Scientist: The target is a bacterial tail assembly chaperone, with this sequence: MGLLTKDAILAAEDKKFEDVDVPEWGGSVRVRMMSASERDQWENETYGTGQVNTVDFRARFVALCAIDEAGNLLFTPDDIDALGSKSAAAVQRVFNAAQKLNALSAKDIQELEKNSGAAPSGGSSSNSPGDSASPTPT

The starting minibinder is: MREIKRLIRQFREKFIEFPKSGNKRKVLEDMKRILIRLRAAIKREIAKHPGDEALAEHLNYILRKLAVLYAFYLDQYEQEEAQQ

Predicted starting complex, target first:
Amino acid sequence: MGLLTKDAILAAEDKKFEDVDVPEWGGSVRVRMMSASERDQWENETYGTGQVNTVDFRARFVALCAIDEAGNLLFTPDDIDALGSKSAAAVQRVFNAAQKLNALSAKDIQELEKNSGAAPSGGSSSNSPGDSASPTPT
Amino acid sequence: MREIKRLIRQFREKFIEFPKSGNKRKVLEDMKRILIRLRAAIKREIAKHPGDEALAEHLNYILRKLAVLYAFYLDQYEQEEAQQ
Repeated sequence: MGLLTKDAILAAEDKKFEDVDVPEWGGSVRVRMMSASERDQWENETYGTGQVNTVDFRARFVALCAIDEAGNLLFTPDDIDALGSKSAAAVQRVFNAAQKLNALSAKDIQELEKNSGAAPSGGSSSNSPGDSASPTPT
Repeated sequence: MREIKRLIRQFREKFIEFPKSGNKRKVLEDMKRILIRLRAAIKREIAKHPGDEALAEHLNYILRKLAVLYAFYLDQYEQEEAQQ
């Protein structure tokens, strides 16, 4: 096992998934780790304007993580409003499982502290999974 | 930069504290206060280096990462409160 080629990297299955029972919907939902680009997109939607955006927070996160058996996303951006109107308990079950798979650790924050005064030399690897938007604090 | 590092470390301490805390609301309030101070400190640091877009991008990236972590805990807390 030596250095990886471009093709081997792009072909590697590197995202874990988990099936989550959702009794309210009568079945299970598969959730997976987000890709780097999906994570960036979600983070920018949540804080890209300099304020925490919590509109449809859980639904937006679930829509980037919920997949079918073939590995395709179950929801599109057009489905966010409909998903956000479903049972809060059911959405929360899927959200919690997806958050657990995508969680950022305290060690990742420590790396941000260490690197705060220098150009990011590994910044892409320190992208935080499991980041969450809050409701607008009031 | 020393202020920015201190604020990131303080945020990390609250991040670790939150799941163990008996007063999660207070921890969230502290985290929010730290983020407000961090944003102000970052804005000041960027202003000291006009035209350094790499620095601005890097510091705002850090702020965004931490703000999103706060948002996850806030959402968790509000869901637990709604179930009380």

All structures and changes in binding here are computed predictions, unconfirmed by measurement.

The first mutant has D to W at position 75 and E to Q at position 78, in the binder's third helix. What happens?

Colleague: D75 lies against the target's F57 and forms a salt bridge with its R58, while E78 has no lasting contact. Predicted affinity rises, and this becomes the parent, the design that further replacements build on. W75 touches the target's T54, F57, R58 and F95, and Q78 hydrogen-bonds to T54. A broad ring may suit this aromatic patch, but the credit can't be divided between the replacements.

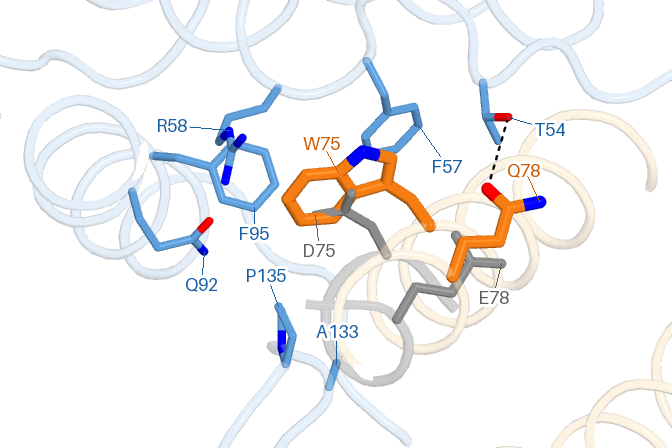
Binder replacements D to W at position 75 and E to Q at position 78 near target T54, F57, R58 and F95, with old side chains gray, new ones orange and target residues blue. Only one of the repeated predictions is pictured each time, with dashes for its possible hydrogen bonds; the text goes by what most predictions agree on, which may be fewer bonds.

Scientist: What about R to I at position 12, in the first helix, with R to N at position 64, in the third?

Colleague: R12 hydrogen-bonds to the backbone of target A106 and touches I109 and Q110. R64 meets target Y47 and forms a salt bridge with E43. The mutant scores far below the parent. It can't be placed reliably on the target, so its contacts are unknown, and either lost arginine could be responsible.

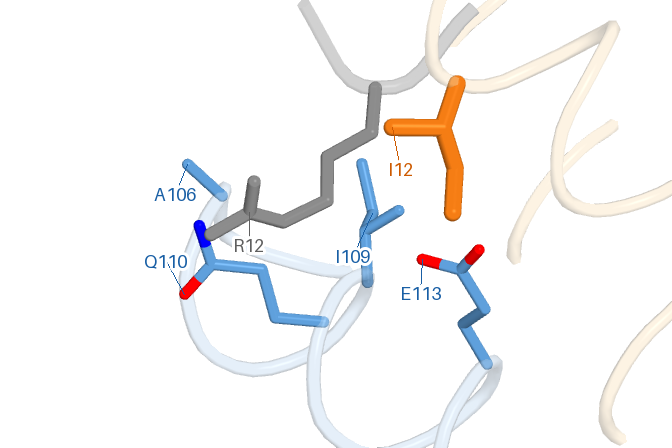
R to I at position 12, beside target A106, I109 and Q110.

Scientist: And D to N at position 52 with H to N at position 58?

Colleague: D52, in a binder loop, makes no stable contact. H58, in the third helix, hydrogen-bonds to the backbone of target N115 and A118 and touches neighbors through P120. The modelled interaction gets stronger, so both replacements stay. N58 keeps only the N115 bond, N52 remains uninvolved, and binder L59 now reaches target S116. These contacts don't readily explain the gain.

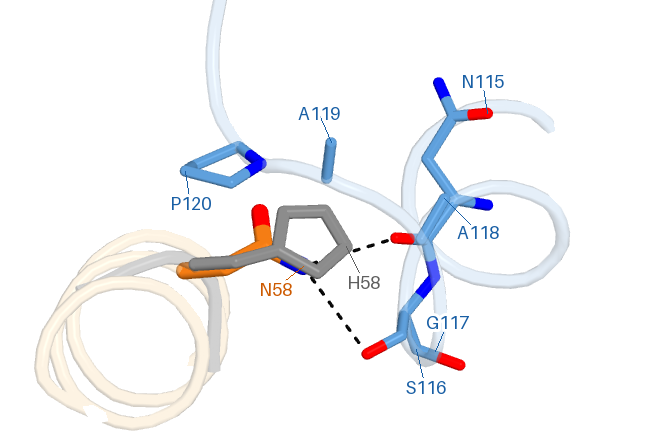
H to N at position 58, beside target N115, S116 and A118.

Scientist: How does F to H at position 15 fare?

Colleague: F15, in the first helix, rests on target S105, A106, I109 and P135. Predicted affinity falls sharply. H15 retains A106 and I109 and adds a backbone hydrogen bond, but binder F11 loses I109 and W75 loses T54. In this parent, a smaller polar ring seems to cover the patch less well.

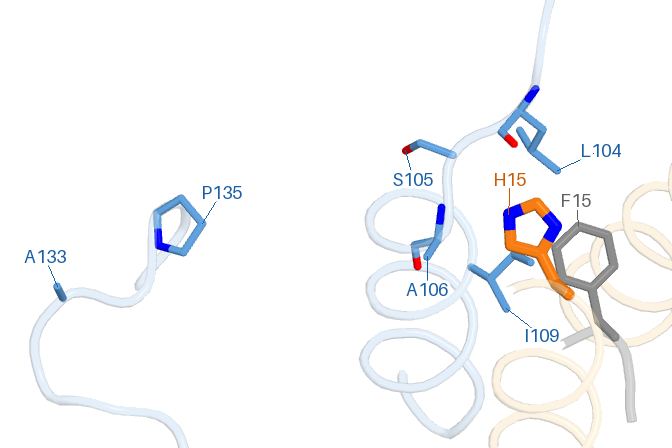
F to H at position 15, near target S105, A106 and I109.

Scientist: And F to W at position 15?

Colleague: Replacing the same ring, with the same four partners, is predicted to be damaging. W15 keeps all but P135, and binder F11 again loses target I109. The larger ring may disturb the neighboring packing.

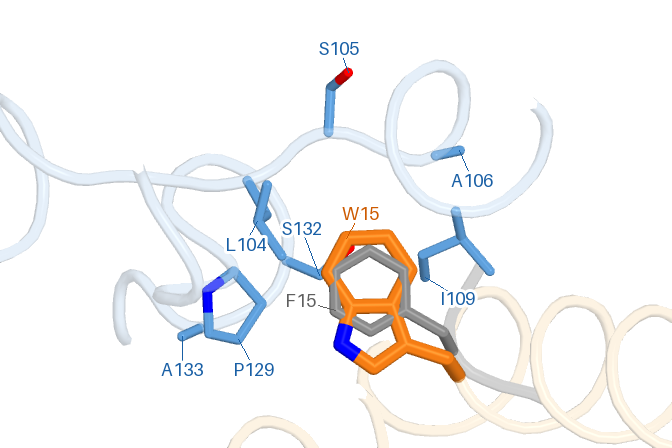
F to W at position 15, near target S105, A106 and I109.

Scientist: What does L to S at position 74 do?

Colleague: L74, in the third helix, only grazes target V52 and T54. The modelled interaction gets much weaker. S74 has no persistent partner, and binder W75 loses T54, though A71 gains V52. Leucine may support its neighbors, and it favors a helix more than serine does.

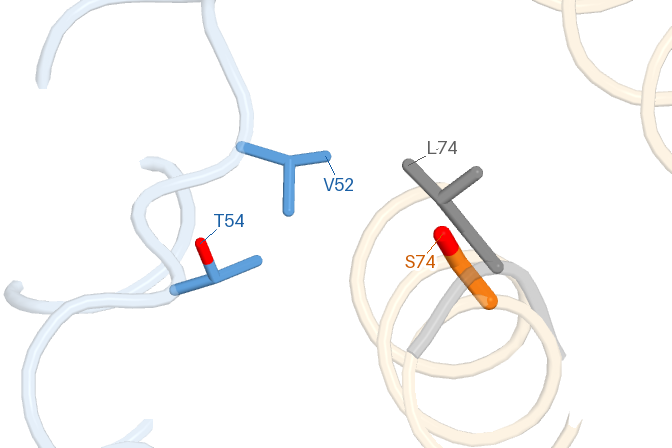
L to S at position 74, near target V52 and T54.

Scientist: Suppose F to H at position 15 comes with K to R at position 65?

Colleague: F15 covers the patch around target I109. K65, in the third helix, forms a salt bridge with target E43, touches L112 and sits near positively charged R39. The mutant scores about level with the parent, which stays. H15 makes its earlier contacts, while R65 keeps the bridge and reaches target L104. Since histidine alone scores far lower, arginine appears to compensate.

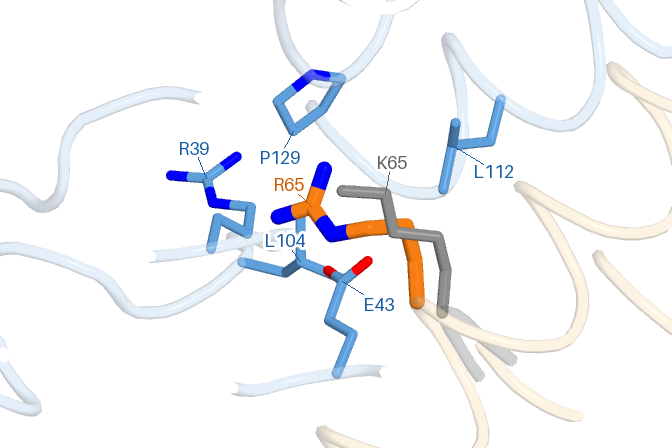
K to R at position 65, among target R39, E43, L104 and L112.

Scientist: What about A to Q at position 71?

Colleague: A71, in the third helix, sits against target F57. The replacement is predicted to be very damaging. Q71 merely brushes target Y47, while binder L63 loses Y47 and V68 loses T46. A long polar side chain probably fits poorly in this tight space.

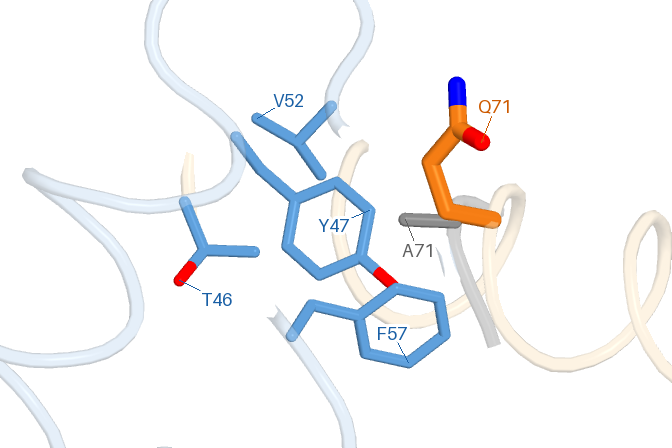
A to Q at position 71, near target T46, Y47 and F57.

Scientist: And L to Y at position 63, on the same helix?

Colleague: L63 leans on target Y47. The mutant scores well below the parent. Y63 still touches Y47 and even hydrogen-bonds to it, so the contacts leave the drop unexplained.

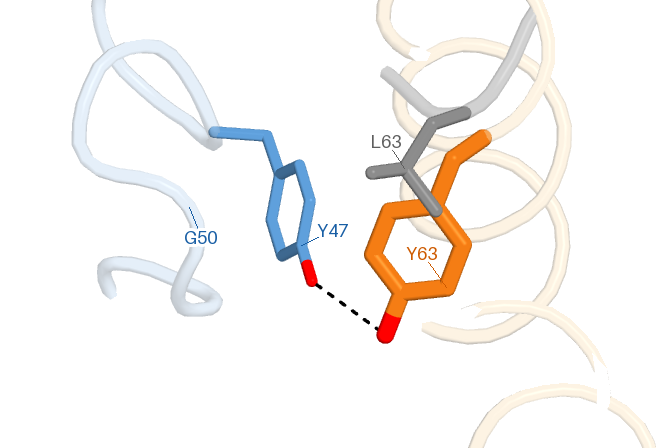
L to Y at position 63, beside target Y47 and G50.

Scientist: How about V to I at position 68?

Colleague: V68, also in the third helix, contacts target E43 and T46. Predicted affinity falls steeply. I68 adds target W42 and binder R64 gains a salt bridge to D40, but the binder's R39 loses its hydrogen bond to the backbone of target G50. The extra bulk may shift the helix.

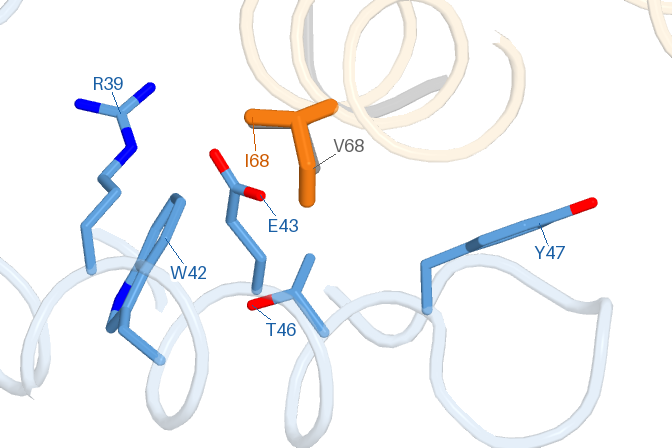
V to I at position 68, against target W42, E43 and T46.

Scientist: And L to A at position 69, next door?

Colleague: L69 touches target L104, I109 and P135. The replacement is predicted to be advantageous and joins the parent. A69 has just a faint contact with L104. Relief of crowding is possible, though the contacts don't establish it.

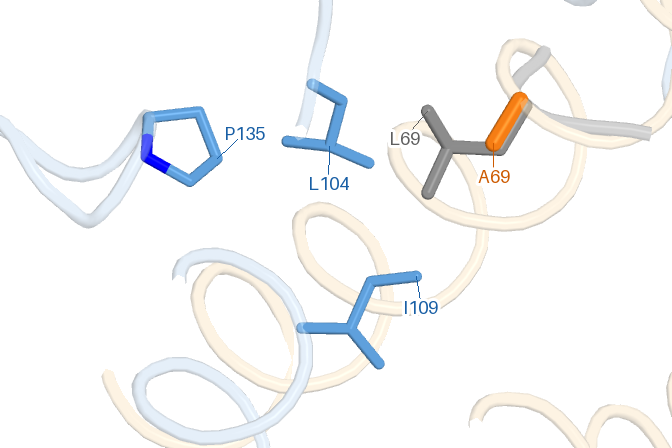
L to A at position 69, near target L104, I109 and P135.

Scientist: What does K to R at position 65 do by itself?

Colleague: K65 still pairs with target E43 and touches L112, close to R39. Predicted affinity rises, and the arginine is carried forward. R65 keeps both partners and lies against target R39, to which binder Y61 now hydrogen-bonds. Arginine's flat, charged end can stack against another arginine, which may help despite their like charges.

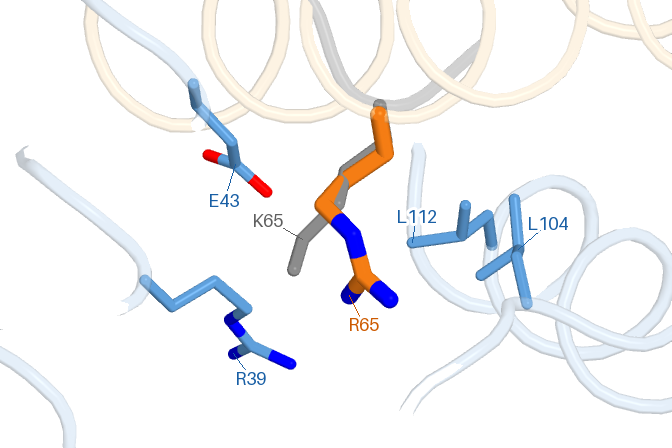
K to R at position 65, beside target R39, E43 and L112.

Scientist: What about Y to I at position 70?

Colleague: Y70, in the third helix, rests on target V52. The modelled interaction weakens. I70 keeps V52, but binder Y61 loses target R39 and R64 loses Y47, which binder L35 now touches. The ring may help keep the helix seated.

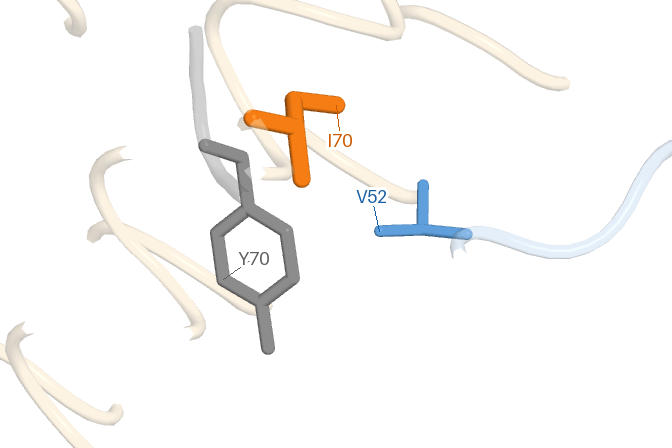
Y to I at position 70, beside target V52.

Scientist: And K to F at position 5 with N to L at position 52?

Colleague: K5, in the first helix, hydrogen-bonds to target S116 and the backbone of E113, while N52 has no regular partner. The pair scores far below the parent. F5 touches E113 but cannot make those bonds, and L52 finds no partner either. The lost bonds are a plausible cause, though the loop replacement may contribute.

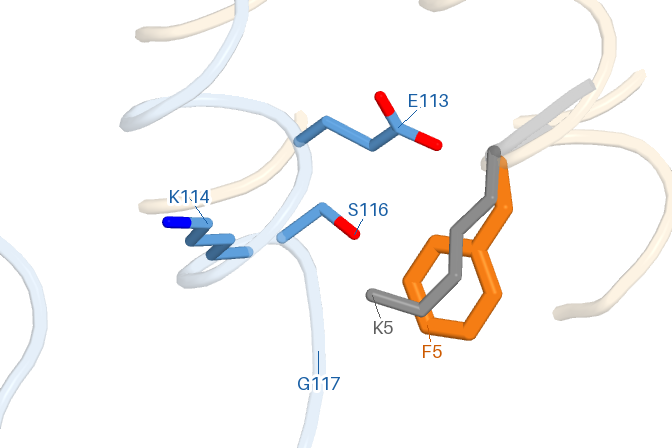
K to F at position 5, near target E113 and S116.

Scientist: What if F to H at position 15 is paired with R to D at position 37?

Colleague: F15 now touches target S105, A106 and I109, and R37, in the second helix, has no stable contact. Predicted affinity is essentially unchanged, and the parent stays. H15 touches S105 and I109 and hydrogen-bonds to the backbone of target L104, while D37 remains uninvolved. That bond may offset lost packing.

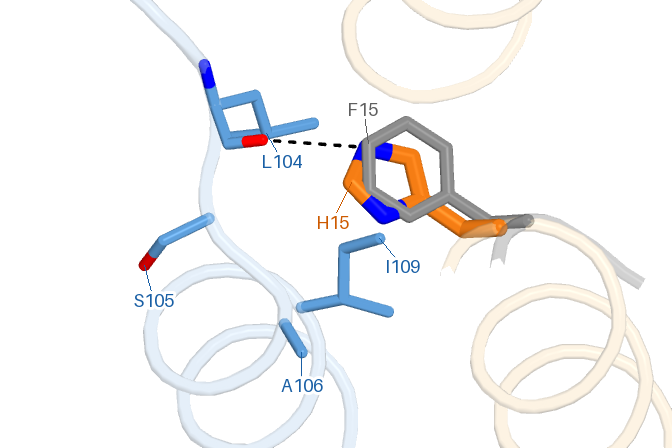
F to H at position 15, near target L104, S105 and I109.

Scientist: And F to H at position 15 with Y to P at position 73?

Colleague: F15 has those three partners, and Y73, in the third helix, has no consistent one. The pair is predicted to be tolerated, without displacing the parent. H15 again bonds to target L104, which binder A69 now contacts. P73 stays off the target. Proline usually disrupts helices, and the contacts don't explain this tolerance.

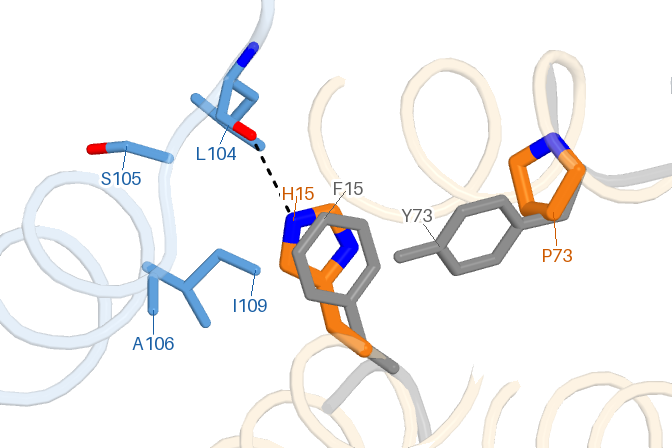
F to H at position 15 and Y to P at position 73, with target L104, A106 and I109.

Scientist: How about F to H at position 15 with R to K at position 25?

Colleague: F15 starts on the same patch, and R25, in the second helix, has no lasting target contact. The mutant scores much like the parent, which is retained. H15 bonds to target L104 once more, and K25 gains no partner. Histidine's cost seems to depend on its surroundings, since every mutant that tolerates it carries R65.

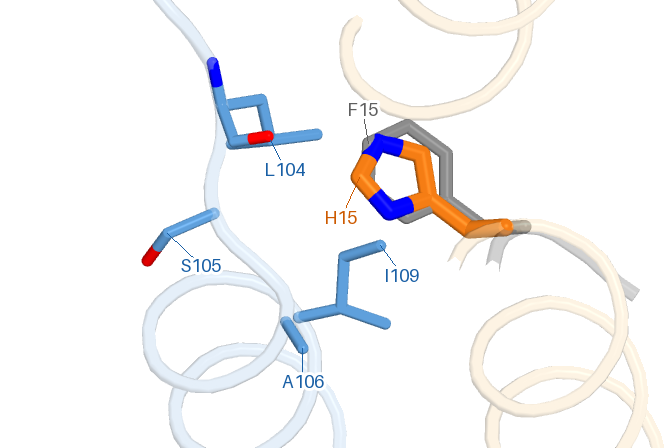
F to H at position 15, beside target L104, S105 and I109.

Scientist: What does L to M at position 66 do?

Colleague: L66, in the third helix, presses against target I109. Predicted affinity falls. M66 loses I109 and only skims target L112, suggesting that branched leucine fits better than flexible methionine.

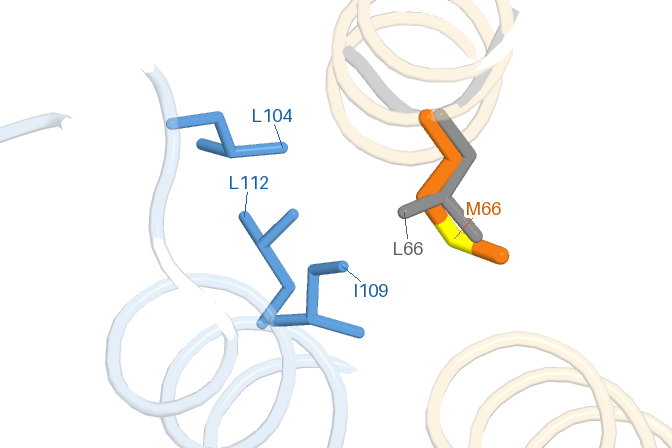
L to M at position 66, near target I109 and L112.

Scientist: And V to G at position 68 with W to F at position 75?

Colleague: V68 contacts target W42, E43 and T46, and W75 spans T54, F57, R58 and F95. The modelled interaction becomes much weaker. G68 makes only a glancing contact with target Y47, and F75 keeps just F57 and R58. Both cover less surface, and glycine may loosen the helix, but their effects can't be separated.

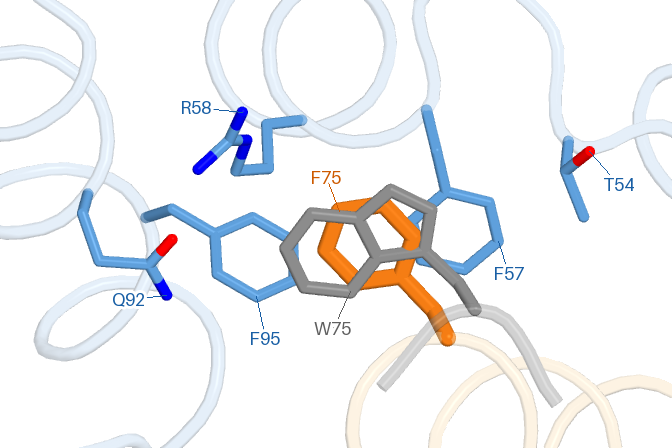
W to F at position 75, among target T54, F57, R58 and F95.

Scientist: Which design comes out best overall?

Colleague: The parent carrying N52, N58, R65, A69, W75 and Q78 scores far above the start, with a confidently predicted interface. Its sequence is: MREIKRLIRQFREKFIEFPKSGNKRKVLEDMKRILIRLRAAIKREIAKHPGNEALAENLNYILRRLAVAYAFYLWQYQQEEAQQ

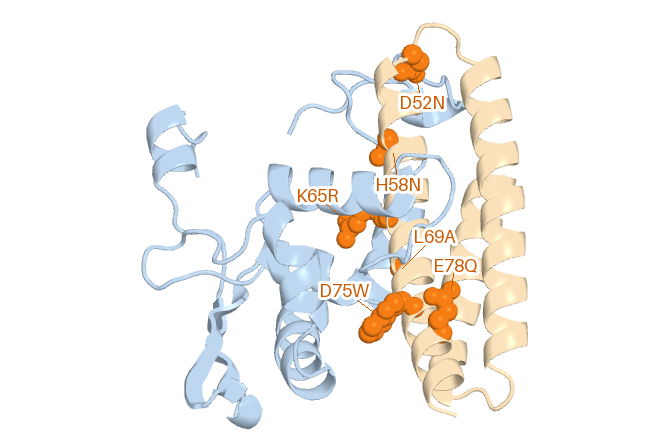
The final complex, with the target pale blue, the binder pale orange and side chains that differ from the start as orange spheres.

Scientist: So what does this target want from a binder?

Colleague: The predictions favor aromatic cover for the target patch around F57 and F95, supplied by binder W75 and the unvaried F72, with Q78 bonding to target T54. They favor closely sized nonpolar residues along the third helix: L63, L66, V68, A71 and L74, with aromatic Y70 and a small alanine at 69. Arginine is preferred at 65, opposite target E43 and R39.

On the first helix, the predictions favor keeping K5 and R12 as hydrogen-bond donors, though neither is tested alone. Phenylalanine is the safest choice at 15, against target I109. They argue against extra bulk at binder positions 15, 63, 68 and 71, against serine at 74, and against assuming that more contacts mean a better design.